The target was 5-carboxymethyl-2-hydroxymuconate isomerase from Acinetobacter.

Target sequence: MPHIHLEYSDQLQALEMKPLLSRINRTLVENGLFGNASDIKSRAICQQDYVIGLDESAQAYVHAKISILKGRSTALKQEISRTVLEVLQDYLPPQNELTLQLCVEILEMDPDIYSKAIIHP

Starting nanobody, numbered sequentially along the chain: EVKLVESGGGLVQPGGSLRLSCAASGFTFEVTIMGWYRQTPGKQRDLVADILVLGETNYGDSVKGRFTISRDNTKNTVYLQMNSLKPEDTAVYYCARIRVRGGLRYPYWGQGTQVTVSS

A model of the two together, with the target as the first chain:
């Protein structure tokens, strides 16, 4: 069950994050990287307390953490991260006087200790 | 270099069958959407079928139920089984590597193979 957490620095707080999250989910489904779209749960968290490097230049970041059950090949995990990185690049064009670091990582969850339930209306 | 080599085209009678093959190289096949397009003279290339990364398949309305796309990730090969062929299936068939970005499809095509259905 994929969980997606975007963590980003507050220079980017004016960006509309719900459209970005929707675009990430849609792109993953359109590429056939997950079988059930409703299982993808994405959220974004703006951060005010951060340091980038030695704090000597104007920098911002977006860090996407994609938690999936283990068992996918390395090539497939790489394609998921590459796909999400492309969406970030397309959504976040170059900014004047601000260096953006866009980072995507795959985190694996053990299916033997992951629990999920669906409560139907 | 991306390379797509189609084979299996030819002349067949109506109601007959053909199996197209496409050998792929120059990219990571197992994580790539593959497809088949076809083109008749004077028309745009139309999607015949695609197969997504995890194996979900989609077909054009005119071929649904008659054609089957499949893939073999161990051989980097995608196939199109064409059954119950009709004269209107006559076209050049192109193997495609398909990239989806921003909701748009970006196919990279091979050289094509002619399929002709006539008596």
């Amino acid at each position: 069950m994929p969980h997606i957490h975007l963590e980003y620095s507050d220079q980017l707080q004016a960006l509309e994050m719900k459209p970005l999250l929707s675009r990430i989910n849609r792109t993953l489904v359109e590429n056939g990287l997950f079988g059930n779209a409703s299982d993808i749960k994405s959220r974004a968290i703006c951060q005010q307390d951060y340091v980038i490097g030695l704090d000597e230049s104007a920098q911002a970041y977006v860090h996407a953490k994609i938690s999936i059950l283990k068992g996918r090949s390395t090539a497939l995990k790489q394609e998921i991260s590459r796909t999400v990185l492309e969406v970030l690049q397309d959504y976040l064009p170059p900014q004047n006087e601000l260096t953006l670091q866009l980072c995507v990582e795959i985190l694996e969850m053990d299916p033997d200790i992951y629990s999920k339930a669906i409560i139907h209306p | 270099e991306v390379k797509l080599v189609e084979s299996g085209g030819g002349l067949v009678q109506p109601g007959g069958s053909l199996r197209l093959s496409c050998a792929a190289s120059g990219f990571t096949f197992e994580v790539t959407i593959m497809g088949w397009y076809r083109q008749t003279p004077g028309k745009q290339r139309d999607l015949v079928a695609d197969i997504l990364v995890l194996g979900e398949t989609n077909y054009g309305d005119s071929v649904k139920g008659r054609f089957t796309i499949s893939r073999d990730n161990t051989k980097n090969t995608v196939y199109l089984q064409m059954n119950s062929l009709k004269p209107e299936d006559t076209a050049v068939y192109y193997c495609a590597r398909i990239r989806v970005r921003g909701g748009l499809r970006y196919p990279y095509w091979g050289q094509g193979t002619q399929v002709t259905v006539s008596s």

All structures and effects on binding described here came from computation, and none was measured in an experiment.

The first design changed binder Leu52, a CDR2 residue that rested against target Gly32, to Asp. Next to the starting nanobody, the variant was predicted to bind worse, and it was dropped. It could not be placed reliably on the target, so a penalty for burying a charge was only a possible explanation.

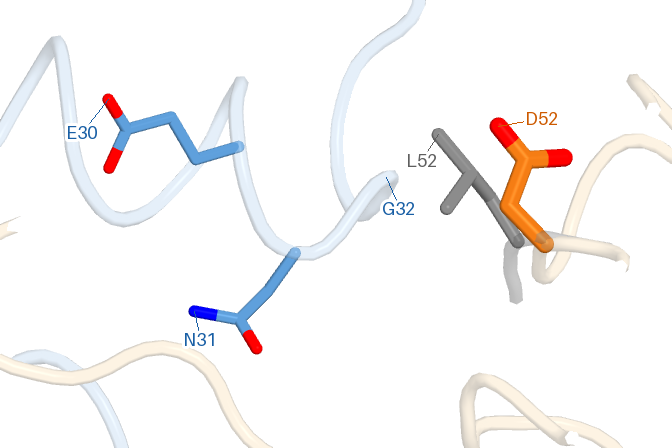
Leu52 to Asp, with the old side chain in gray, the new one in orange, and target Glu30, Asn31 and Gly32 in blue. Only one of the repeated predictions is pictured each time, with dashes for its possible hydrogen bonds; a bond that most other predictions lack is treated as absent in the text.

In CDR3, binder Val100, which touched target Glu30, was mutated to Tyr. This tightened the modelled grip, and the variant became the working design. Tyr100 lay against both Glu30 and Asn31 of the target and made a backbone hydrogen bond to Asn31, while binder Val53 shifted from target Leu33 to Gly32. The ring probably helped by covering more of the helix surface.

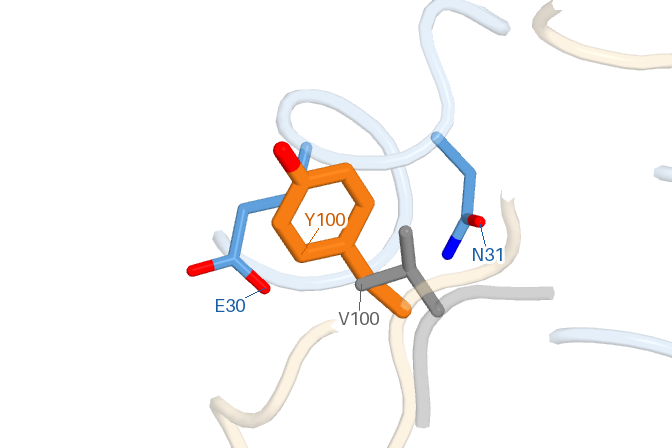
Val100 to Tyr, with target Glu30 and Asn31.

Binder Ile33 in CDR1, in contact with target Asn31, was shortened to Val. Tighter binding was computed, and the mutation was kept. Val33 still touched Asn31, and binder Leu52 now did too. Binder Val53 gained a backbone-to-backbone hydrogen bond with Asn31 and returned from target Gly32 to Leu33. The smaller side chain may have let CDR2 settle closer.

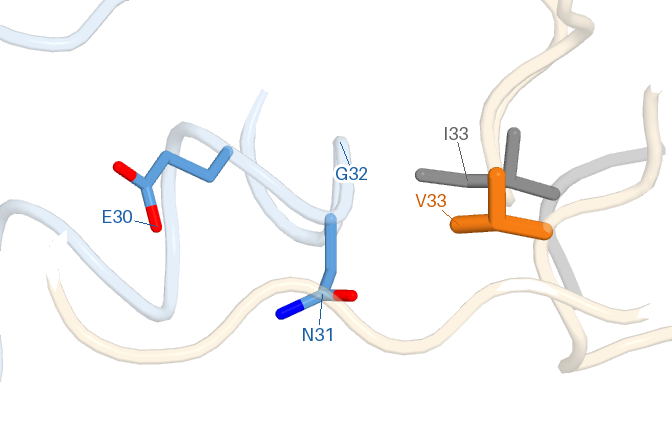
Ile33 to Val, with target Glu30, Asn31 and Gly32.

The binder's own Glu30, in CDR1, only grazed target Ala75 and was changed to Phe. The affinity prediction came back lower than for the working design. Phe30 made fuller contact with Ala75, but binder Arg99 lost its salt bridge to target Glu79, which may have outweighed the gain.

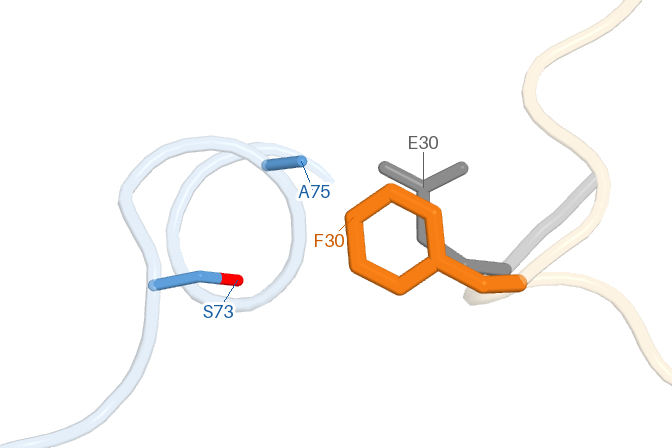
Binder Glu30 to Phe, with target Ser73 and Ala75.

Binder Gly103 in CDR3, whose backbone hydrogen-bonded to target Glu30, was mutated to Ser. Predicted affinity fell sharply, and no dependable binding arrangement emerged. The loop may have needed a backbone shape that favors glycine, or had no room for a side chain.

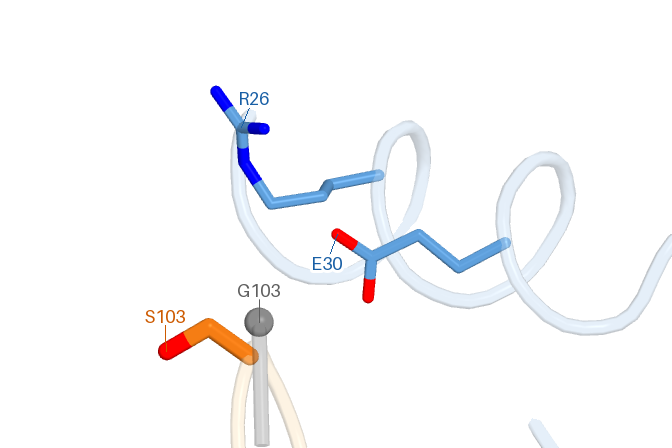
Gly103 to Ser, with target Arg26 and Glu30.

Binder Tyr100, which covered target Glu30 and Asn31, was changed to Ile. Compared with the working design, this variant was expected to bind less well. Ile100 kept the Glu30 contact and the backbone bond to Asn31 but no longer packed against Asn31, and binder Gly102 lost its backbone hydrogen bond to target Thr27. A branched aliphatic side chain apparently lacked the ring's reach.

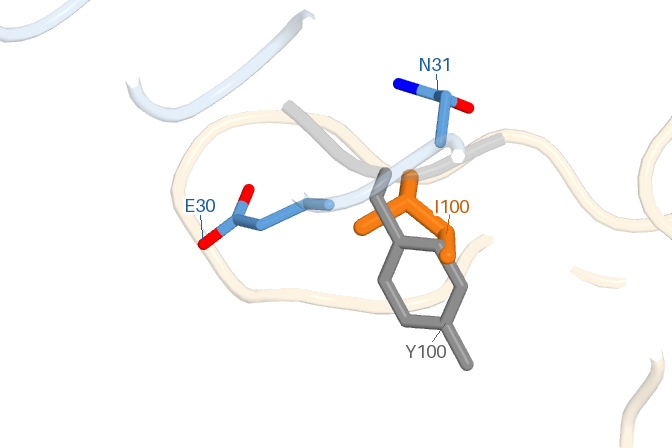
Tyr100 to Ile, with target Glu30 and Asn31.

Binder Ile98 in CDR3, which just brushed target Asn31, was mutated to Leu. The modelled hold on the target loosened greatly. Leu98 touched Asn31 just as lightly, and the salt bridge from binder Arg99 to target Glu79 disappeared. Contacts at position 98 did not explain so large a loss, though the residue may have helped shape the loop.

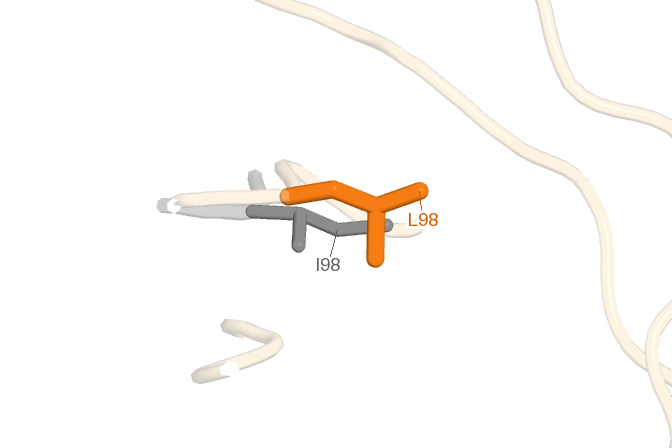
Ile98 to Leu, with no target residue near enough to be drawn.

Binder Leu54 in CDR2 was changed to Tyr. The leucine had sat against target Leu33 and Phe34 and shared a backbone-to-backbone hydrogen bond with Gly32. The calculation gave much weaker binding. Tyr54 kept both hydrophobic contacts and hydrogen-bonded to target Arg72, but lost the Gly32 bond. Binder Leu52 and Val53 also let go of target Asn31, and Val53 slid from Leu33 to Gly32. The larger ring probably pushed CDR2 out of register.

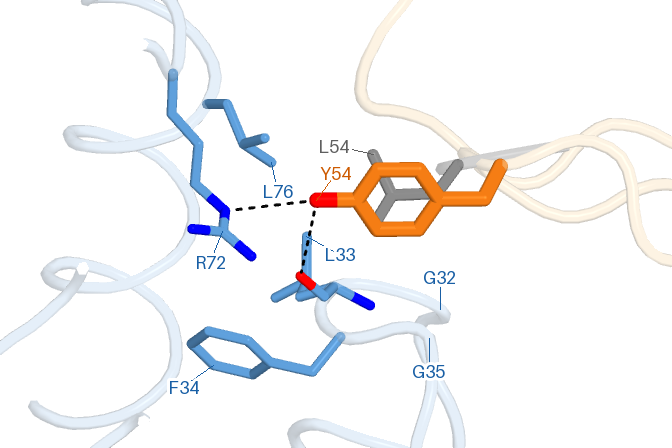
Leu54 to Tyr, with target Gly32, Leu33, Phe34, Gly35, Arg72 and Leu76.

Binder Gly103, with its backbone bond to target Glu30, was next mutated to Glu. The prediction showed a steep drop in affinity, and the binder's position on the target was uncertain. A negative charge near Glu30 may have hurt, but neutral Ser had also fared badly, which pointed to the loss of glycine itself.

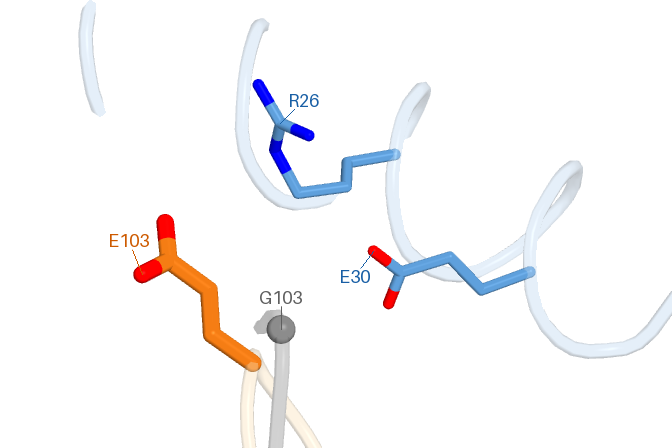
Gly103 to Glu, with target Arg26 and Glu30.

Binder Arg101 in CDR3, which formed salt bridges with target Glu86 and Asp90, was changed to Leu. Predicted affinity went up, and the mutation joined Tyr100 and Val33 in the working design. Leu101 nestled against target Glu86, Val87 and Asp90, while binder Arg99 gained packing and a hydrogen bond with target Thr83. Exposed salt bridges often contribute little because water competes for the charges, so nonpolar packing along this helix was plausibly worth more.

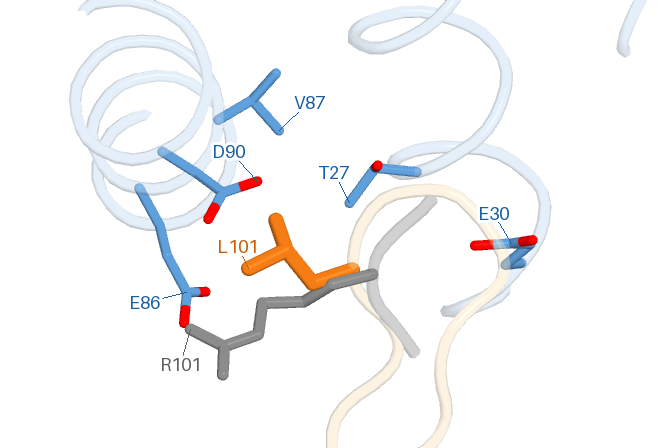
Arg101 to Leu, with target Thr27, Glu30, Glu86, Val87 and Asp90.

Binder Val33, which leaned on target Asn31, was mutated to Gly. Against the updated working design, the variant was predicted to bind far worse. Gly33 had no stable contact with the target. The CDR2 backbone bonds to target Asn31 and Gly32 were lost, as was the bridge from binder Arg99 to target Glu79. A small side chain here seemed to brace the surrounding interface.

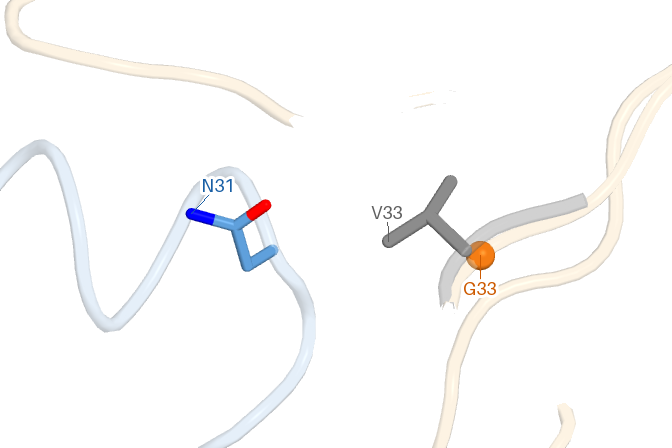
Val33 to Gly, with target Asn31.

Binder Val53 in CDR2, which touched target Leu33 and paired with the backbone of Asn31, was changed to Ile. This left the modelled grip about as it was, and Val was retained. Ile53 kept both interactions and added packing against Asn31, while binder Leu54 traded target Phe34 for Leu76. There appeared to be room for the extra carbon but little benefit from it.

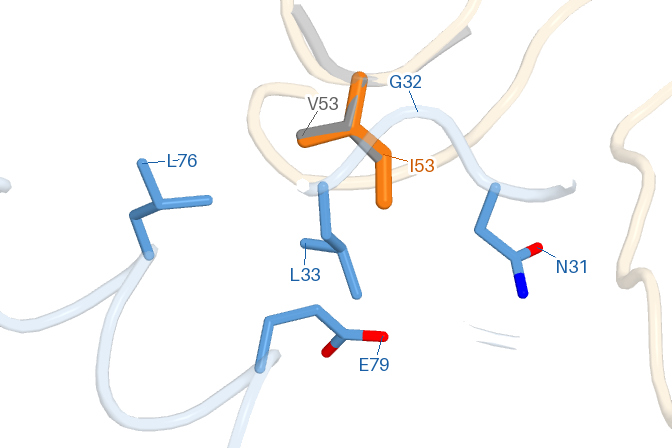
Val53 to Ile, with target Asn31, Gly32, Leu33, Leu76 and Glu79.

Binder Tyr100, lying across target Glu30 and Asn31, was mutated to Ser. Weaker binding was computed. Like Ile, Ser kept the Glu30 contact and the backbone bond but gave up packing against Asn31. Binder Arg99 also stopped packing against target Thr83. The result suggested that a hydroxyl without the ring was not enough.

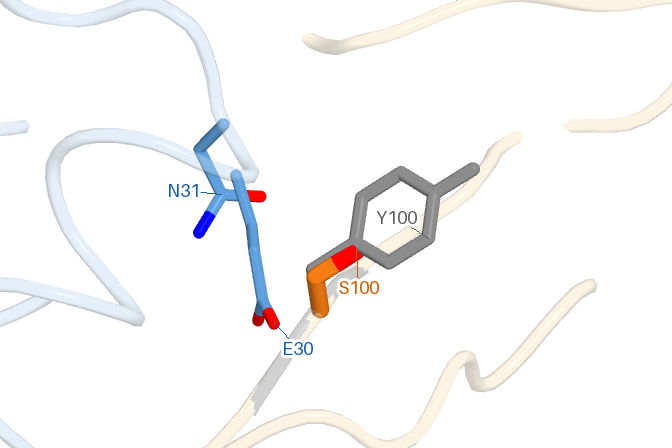
Tyr100 to Ser, with target Glu30 and Asn31.

Binder Arg99 in CDR3 was changed to His. The arginine had formed salt bridges with target Glu79 and Glu86, and had both touched and hydrogen-bonded to Thr83. The affinity prediction came back roughly level, and Arg stayed. His99 engaged only Glu86, through packing and a hydrogen bond. The contacts did not explain why this sufficed, but the result cast doubt on the Glu79 bridge as the main cause of earlier losses.

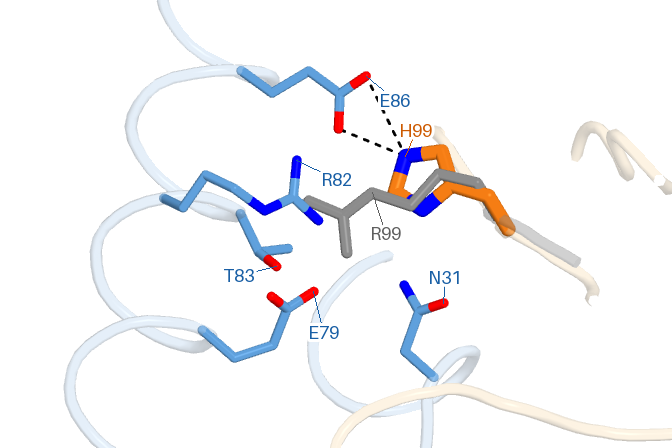
Arg99 to His, with target Asn31, Glu79, Arg82, Thr83 and Glu86.

Binder Val53, set against target Leu33 and backbone-bonded to Asn31, was mutated to Asn. Predicted affinity dropped a long way. Asn53 merely skimmed target Gly32 and Leu76. Binder Leu52 lost target Asn31, and Leu54 lost both its Gly32 bond and its Leu33 contact. A polar amide probably suited this nonpolar spot poorly and unseated the loop.

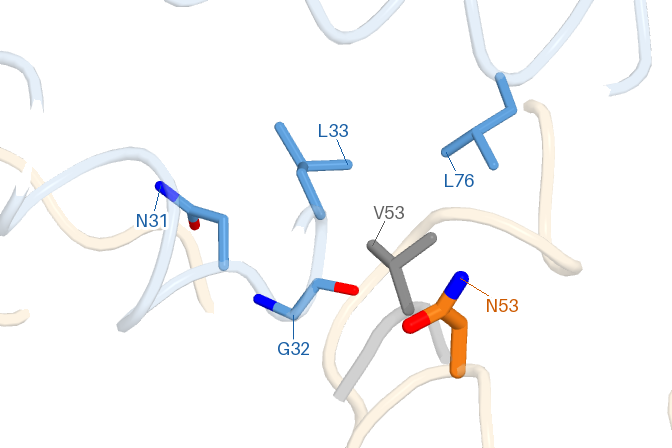
Val53 to Asn, with target Asn31, Gly32, Leu33 and Leu76.

Binder Val33, resting on target Asn31, was changed to Ser. Relative to the working design, the variant was expected to bind much more weakly. Ser33 hydrogen-bonded to the backbone of Asn31, but this apparently could not replace the nonpolar packing of valine.

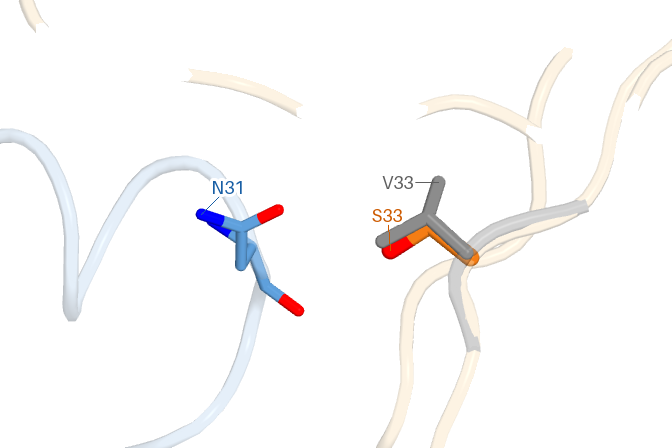
Val33 to Ser, with target Asn31.

The best design overall carried Ile33 to Val, Val100 to Tyr and Arg101 to Leu. It was predicted to bind far better than the starting nanobody, and its interface was modelled with confidence.

Final sequence: EVKLVESGGGLVQPGGSLRLSCAASGFTFEVTVMGWYRQTPGKQRDLVADILVLGETNYGDSVKGRFTISRDNTKNTVYLQMNSLKPEDTAVYYCARIRYLGGLRYPYWGQGTQVTVSS

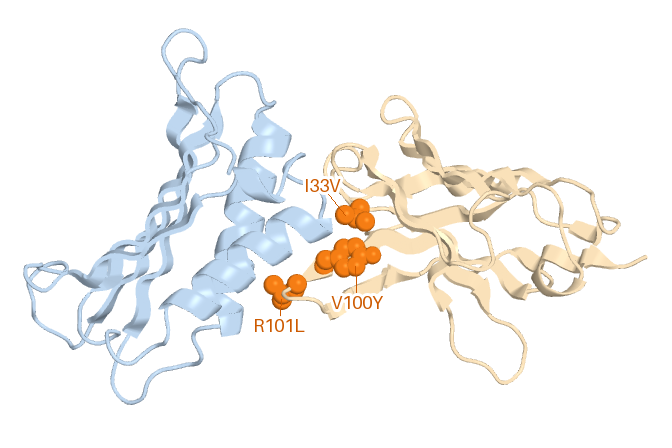
The whole final complex, with the target in pale blue, the binder in pale orange and the side chains that differ from the start as orange spheres.

Taken together, the predictions favored a binder that fitted closely around target Glu30 to Phe34 and hydrogen-bonded to that stretch through its own backbone. On the binder, this meant a compact nonpolar Val at 33, Leu at 52 and 54, Val or Ile at 53, and the broad ring of Tyr at 100. Along the target helix from Glu79 to Asp90, they accepted either Arg or His as a hydrogen-bonding residue at binder position 99 and preferred Leu to Arg at 101, despite the acidic surface. Binder Val31 and Gly102 also made contacts but were never varied.

The predictions disfavored replacing binder Gly103 or Ile98, putting polar residues at 33, 52 or 53, removing the side chain at 33, and adding aromatic bulk at 30 or 54. New side-chain hydrogen bonds did not make up for lost packing or broken backbone pairing around target Asn31.